Engineer: A glutamate, next to last in the target chain, sits between this nanobody's CDR1 and CDR3 loops. The target is a molybdopterin-guanine dinucleotide biosynthesis protein B (MobB) domain-containing protein from Thermoplasmata.

Target: MNPTCIGIYGKSNTGKTSLIVDIIKKLSDEEIKVATIKITNKEIGMDREDKDTWKHKTAGAELVVFSSATDTDFLINRKIRTNDILNHIGKFGKYDIIIIEGANEQNIPKIRLGDIKKRQNTIYTYTGDFDEVIKIIKNIIKER

Starting binder: EVQLVESGGGLVQAGGSLRLSCVASGIISDNSLMAWYRQPPGNERDWVATIFAKNKSTADSVKGRFTVSRDNAKNTLYLQMNSLEPEDTATYYCWDYRNNIWGQGTLVTVSS

This is the structural model for those sequences.
């Protein structure tokens, strides 16, 4: 079975992140558990050069875990394919929906923002109807 | 075990029409996300159309010519193909998102 997921894509600075934040707030208010993936082709990470975890990573650690009183961060020093990430998320926790910012995979259902070239398996183009986006997401969750 | 079986392919003249069917062995509903893909000879498989609830979407290359639809009572997904062009020649596959299952395909050949 495929993981329950939806991709959201569009040109840079078209409100993708703002829409995703609004979706998360709406779903979370209804106690729907959400996980997210953000995909970029940039050769960047989320860690900073002045952190101990960065020193561990640059010394060659394949996995660095930061565990604090409130948060746990897993930092993997290699690219993992999106479909592999999707397959493992369900084993890590119980999430009702996985939202993927920037999805381009052929078999991931997607919502398009704006007039960017339509990617494979686009099921809806967003034109401002937030309620329709929420309905689509809830229907994907119910397909399980 | 869910299975998908496509039918309705064949040889057709340019400008003609065909209707493809995909019968699912399991129950389908409005919450079933299903799609048509096609593989032209010697090329990769490409997305054609997706249906999910009331939402229907088609690839730009077939916009206005192809229509996806579904009859849940018959567990059948359809692809209505109008104004066929030689470039539409391909094996057409039905796909079920939930189970990640493909049919075996049905060949459409469009002659000039």

Analyst: All structures and binding changes here are computed, not measured. Numbering runs sequentially along each chain, without an antibody scheme.

Engineer: In the binder's CDR3, Asn100 rests against target Asn2. Does Asn100Gln weaken binding?

Analyst: No, predicted binding looks unaffected. Glutamine hydrogen-bonds to Asn2, but binder Tyr97 loses its contacts there, perhaps cancelling the benefit. The starting design remains the incumbent.

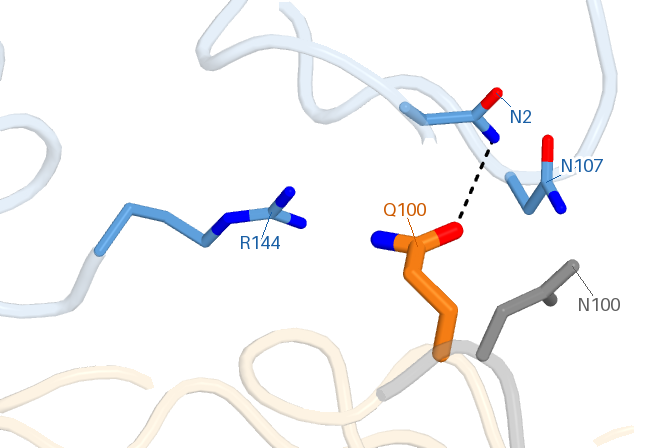
Asn100Gln near target Asn2, with the old side chain gray, the new orange and target residues blue. In every panel, a dashed line is a polar contact in that particular model; a bond that most other predictions lack is treated as absent in the text.

Engineer: Binder Tyr97 touches target Asn2 and Pro109 and hydrogen-bonds to the Pro3 and Cys5 backbones. Does Tyr97Thr push affinity up or down?

Analyst: Far down, in the prediction. No reliable pose emerges; threonine is probably too small to replace the ring.

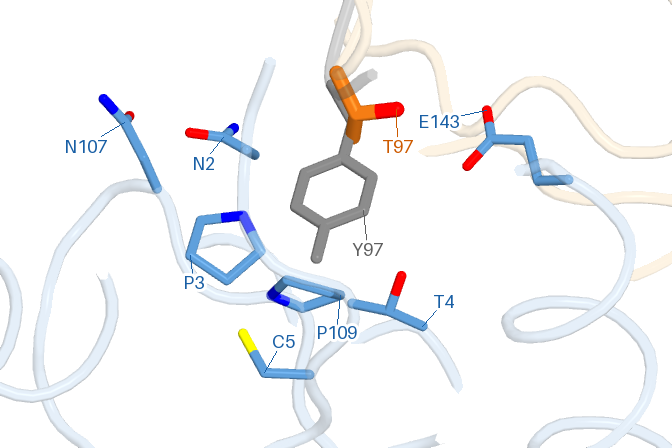
Tyr97Thr laid onto the incumbent's pose, near target Asn2 and Pro109.

Engineer: In CDR1, Ser32 grazes target Glu143. Is Ser32Ala a gain or a loss?

Analyst: A predicted gain, making it the incumbent. Alanine also just grazes Glu143, so the effect may be indirect: binder Ser29 now hydrogen-bonds to that glutamate, and binder Asp96 no longer holds a like charge near it.

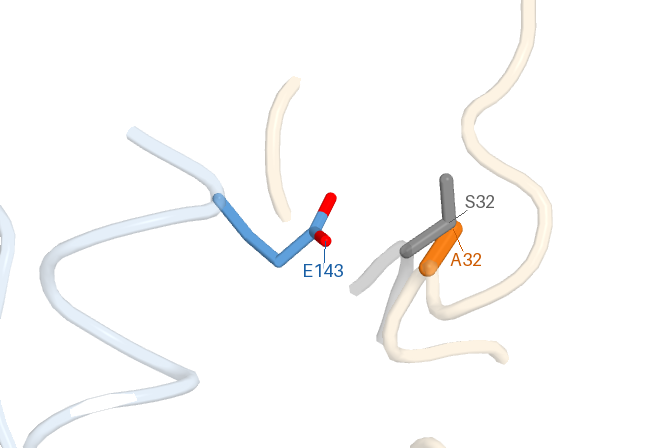
Ser32Ala beside target Glu143.

Engineer: Binder Asn55 touches target Ile136, Thr58's backbone bonds to target Lys118, and Arg98 bridges both target termini. Does Asn55Tyr/Thr58Gly/Arg98Ile weaken binding?

Analyst: Yes, as modelled. Tyrosine adds contacts with target Tyr124 and Glu132, and glycine keeps the backbone bond, but isoleucine loses target Met1 and Arg144. That loss may dominate, though no substitution is isolated.

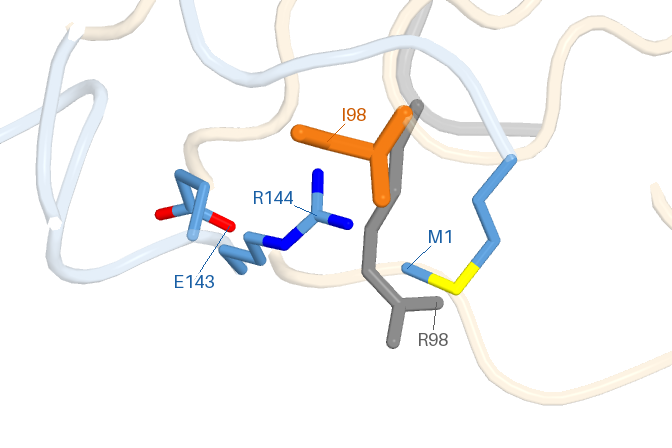
Arg98Ile near target Met1, Glu143 and Arg144.

Engineer: Does Tyr97Leu, replacing the ring against target Asn2 and Pro109, move affinity up or down?

Analyst: Sharply down in the prediction, with no credible pose. Hydrophobicity alone apparently cannot replace an aromatic ring that also donates a hydrogen bond.

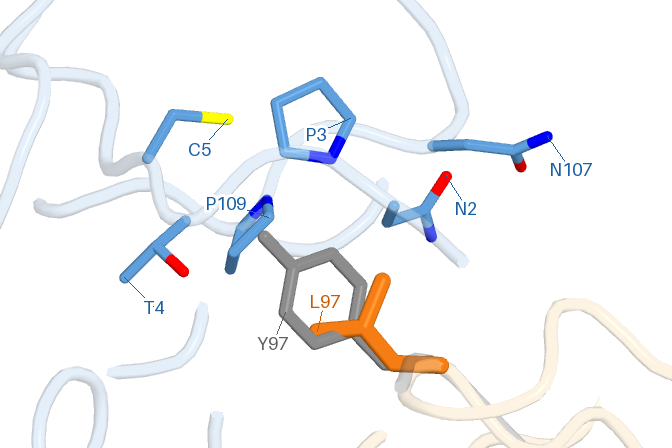
Tyr97Leu laid onto the incumbent's pose, near target Asn2 and Pro109.

Engineer: In CDR2, Phe52 covers target Ile123, Ile136, Asn139 and Ile140, and Lys54 lies near target Lys135. With Arg98 bridging the termini, is Phe52Asn/Lys54Arg/Arg98Phe a gain or a loss?

Analyst: A large predicted loss, without a dependable pose. Uncovering the isoleucines or removing arginine's bonds could each contribute.

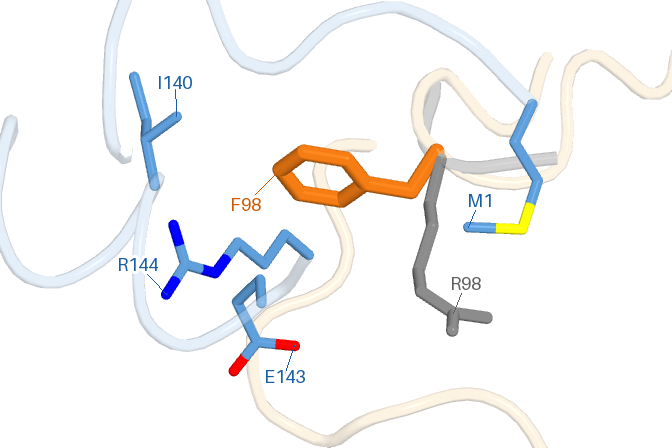
Arg98Phe laid onto the incumbent's pose, near target Met1, Glu143 and Arg144.

Engineer: Binder Ser29 bonds to target Glu143, and Ala53 scarcely reaches target Asn139. Does Ser29Met/Ala53Thr weaken binding?

Analyst: No, it strengthens predicted binding, and both substitutions carry forward. Methionine finds no steady partner, while threonine settles against Asn139, possibly filling a gap.

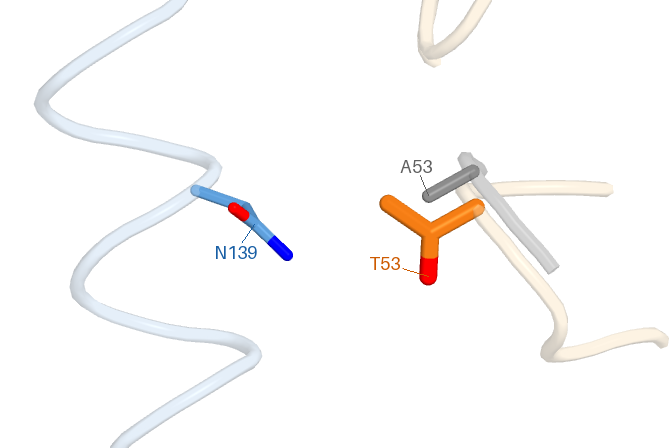
Ala53Thr beside target Asn139.

Engineer: Thr53Ala alone would trim that side chain on target Asn139. Up or down?

Analyst: Computed affinity goes down. Alanine hardly reaches Asn139, and this isolated reversal suggests threonine's extra bulk helps. Thr53 stays.

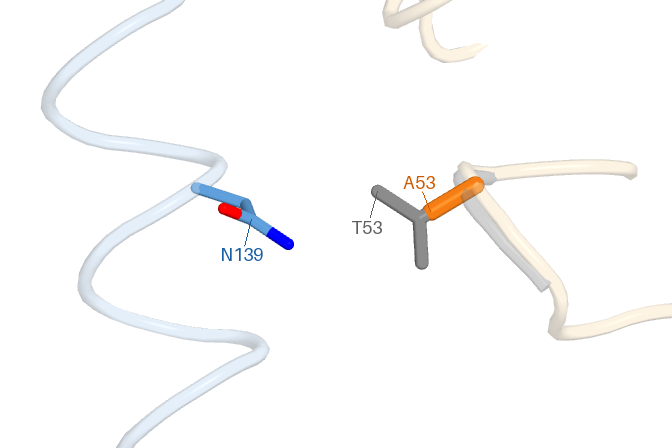
Thr53Ala beside target Asn139.

Engineer: Binder Tyr97 now contacts target Asn2, Pro3 and Pro109. Is Tyr97Trp a gain or a loss?

Analyst: A modelled gain, and the new incumbent. Tryptophan keeps Asn2 and Pro109, reaches target Ile140, and bonds to the backbone of target Asn107 instead of Pro3. Given threonine and leucine, this spot seems to suit a large aromatic donor.

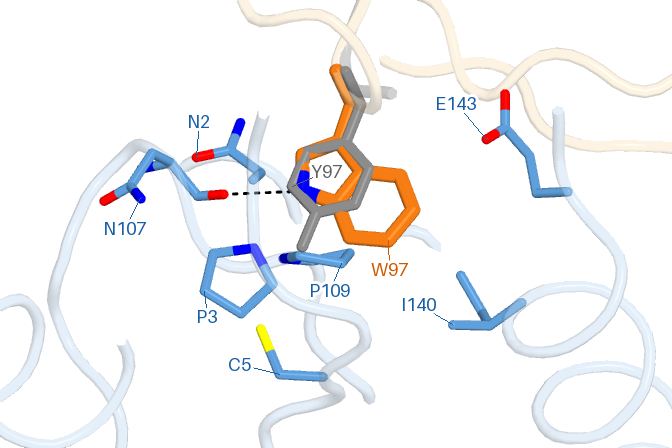
Tyr97Trp among target Asn2, Asn107, Pro109 and Ile140.

Engineer: Binder Met29 lacks a steady contact, Asn31 skims target Glu143 and Arg144, and Ser57 bonds to target Thr122's backbone and touches Ile123. Does Met29Ser/Asn31Arg/Ser57Gly weaken binding?

Analyst: No, predicted binding strengthens, and this candidate takes over. Arginine hydrogen-bonds to target Asn139 and lies along Lys142 and Glu143, despite the lysine's like charge. Serine and glycine make only glancing contacts. Arginine's reach may help, but the credit cannot be separated.

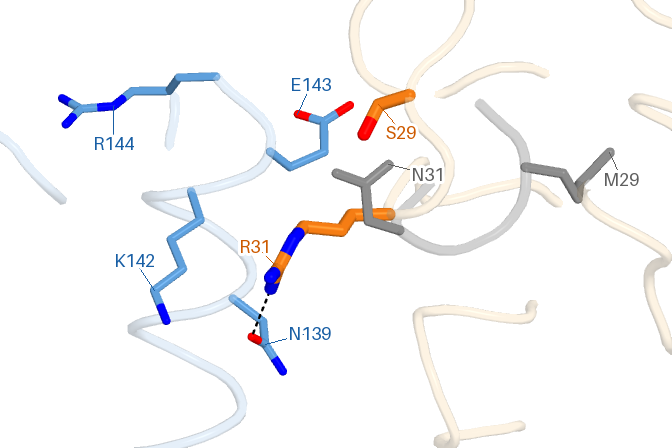
Asn31Arg and Met29Ser near target Asn139, Lys142 and Glu143.

Engineer: Binder Arg98 now salt-bridges target Glu143, bonds to Asn2 and Thr4, and touches Met1 and Arg144. Does Arg98Tyr send affinity up or down?

Analyst: Far down, as computed. Tyrosine keeps only the backbone pairing with Asn2 and contact with Arg144. A neutral ring probably cannot reproduce arginine's polar network.

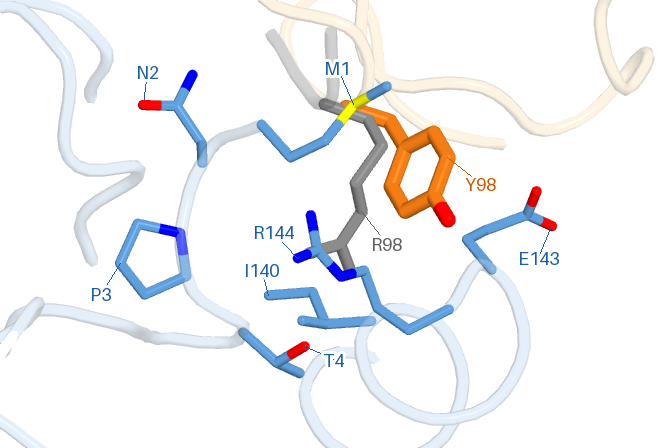
Arg98Tyr among target Asn2, Thr4, Glu143 and Arg144.

Engineer: Binder Ser29 brushes target Glu143, while Thr50 hydrogen-bonds to target Asn121 and touches Ile123. Is Ser29Lys/Thr50Ile a gain or a loss?

Analyst: A large predicted loss. Lysine hardly engages the target, and isoleucine keeps the packing without the hydrogen bond. Losing that bond may be costly, though lysine could contribute.

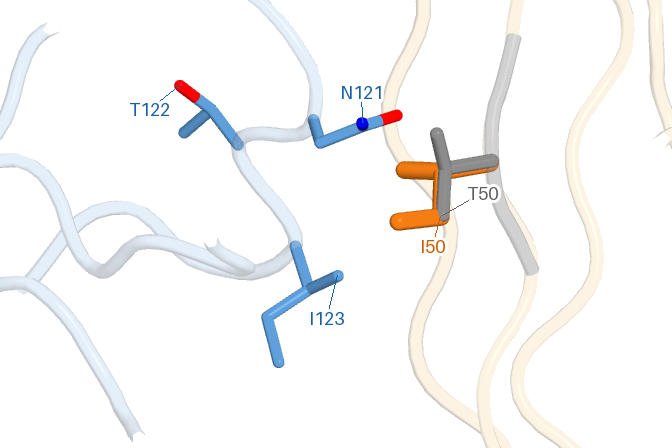
Thr50Ile beside target Asn121 and Ile123.

Engineer: Binder Leu33 rests on target Pro109, and Arg98 holds its network across the termini. Does Leu33Ala/Arg98Lys weaken binding?

Analyst: Yes, greatly, in the prediction, leaving no trustworthy pose. Alanine may uncover Pro109, or lysine may lack the bonding geometry despite keeping the charge.

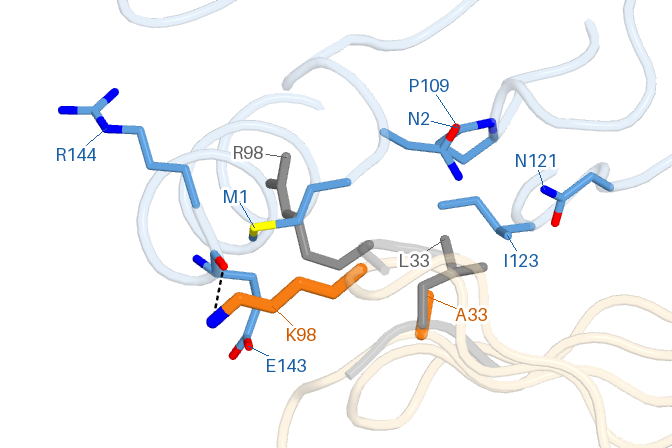
Leu33Ala/Arg98Lys laid onto the incumbent's pose, near target Asn2, Pro109 and Glu143.

Engineer: Binder Ser29 and Asn99 graze target Glu143 and Met1 respectively, and Thr53 meets target Asn139. Does Ser29Gln/Thr53Ile/Asn99Ala push affinity up or down?

Analyst: Neither direction, the prediction suggests, so the incumbent stays. Isoleucine still meets Asn139, glutamine has no steady partner, and alanine grazes Met1. Position 53 may need bulk more than a hydroxyl.

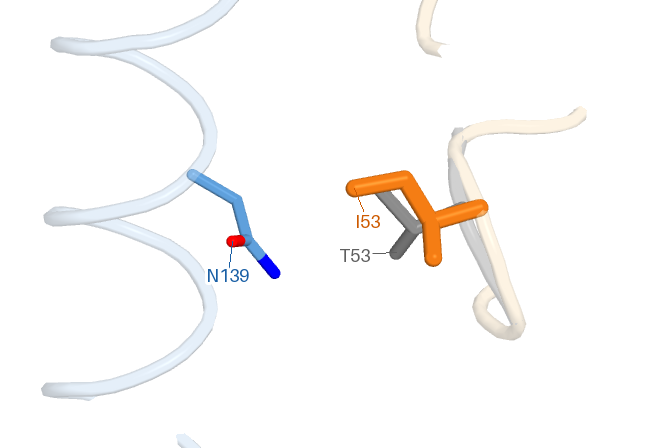
Thr53Ile beside target Asn139.

Engineer: Binder Asn55 hydrogen-bonds to target Glu132 and lies against Ile123 and Ile136. Is Asn55Val a gain or a loss?

Analyst: A modelled loss. Valine only skims those residues and cannot form the bond, so a polar tip seems useful here.

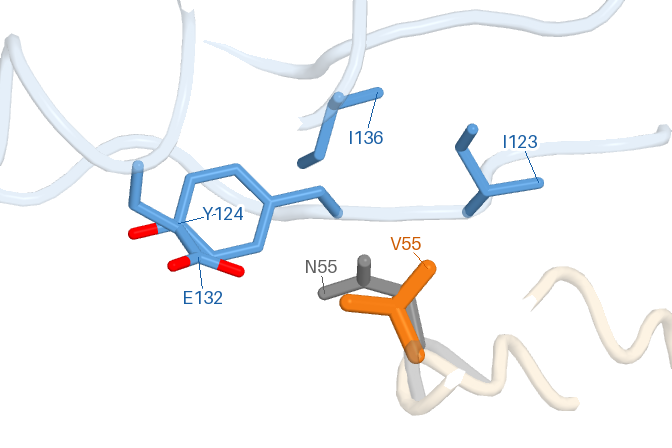
Asn55Val near target Ile123, Glu132 and Ile136.

Engineer: Binder Ala32 lightly touches target Glu143, as Lys56 does target Thr122 and Ile123. Does Ala32Ser/Lys56Ile weaken binding?

Analyst: Yes, predicted binding drops. Both positions remain peripheral, but binder Arg31 loses its bond to target Asn139. That fits the earlier preference for Ala32, without clearing isoleucine.

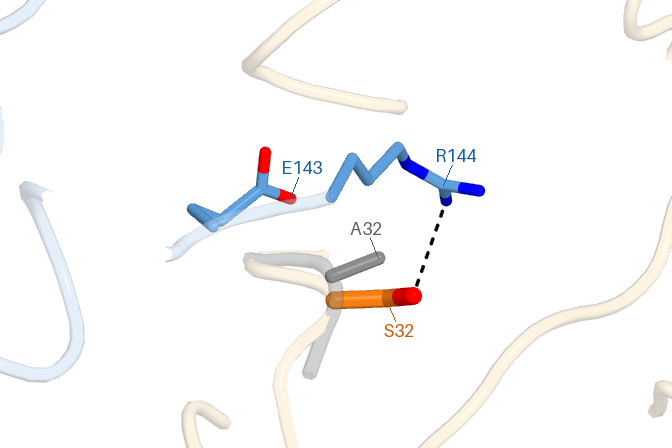
Ala32Ser near target Glu143 and Arg144.

Engineer: Binder Thr50 bonds to target Asn121, and Thr58's backbone to target Lys118. Does Thr50Ile/Thr58Asp move affinity up or down?

Analyst: Down, as computed. Aspartate adds a salt bridge to Lys118, but the Asn121 bond disappears again. Both Ile50 candidates point toward a role for threonine's hydroxyl, though neither isolates it.

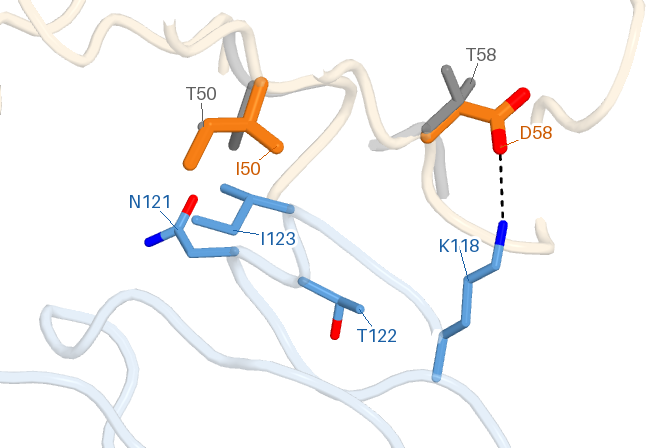
Thr50Ile/Thr58Asp near target Lys118, Asn121 and Ile123.

Engineer: Which design is best overall?

Analyst: The one carrying Asn31Arg/Ser32Ala/Ala53Thr/Ser57Gly/Tyr97Trp. It is predicted to bind far better than the start, with a confidently modelled interface.

Final binder: EVQLVESGGGLVQAGGSLRLSCVASGIISDRALMAWYRQPPGNERDWVATIFTKNKGTADSVKGRFTVSRDNAKNTLYLQMNSLEPEDTATYYCWDWRNNIWGQGTLVTVSS

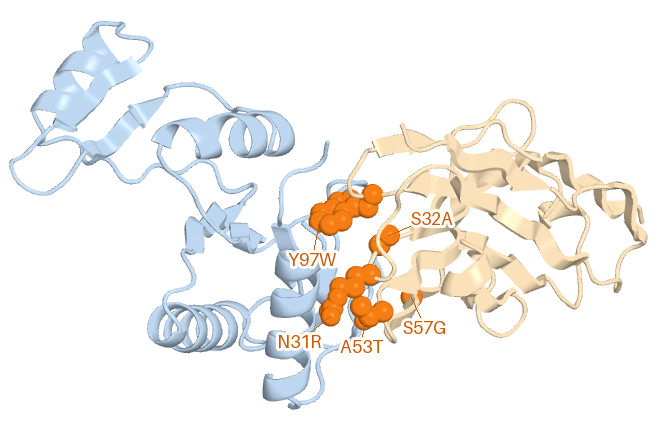
The final complex, target pale blue and binder pale orange, with side chains that differ from the start as orange spheres.

Engineer: What does this target want from a binder?

Analyst: The predictions most clearly favor a large aromatic at binder position 97, preferably tryptophan, against target Asn2 and Pro109, and arginine at 98, linking the target's N-terminus to Glu143. In CDR2, they favor a branched side chain at 53 against target Asn139, and asparagine at 55 for target Glu132.

Combined substitutions give less direct support to binder Thr50 bonding to target Asn121, Phe52 over the target's isoleucines, Leu33 on target Pro109, and Arg31 along the target's last helix. Alanine is preferred to serine at binder position 32. The predictions argue against small or aliphatic residues at 97, replacing Arg98, and trading the hydrogen bonds at 50 and 55 for purely hydrophobic side chains.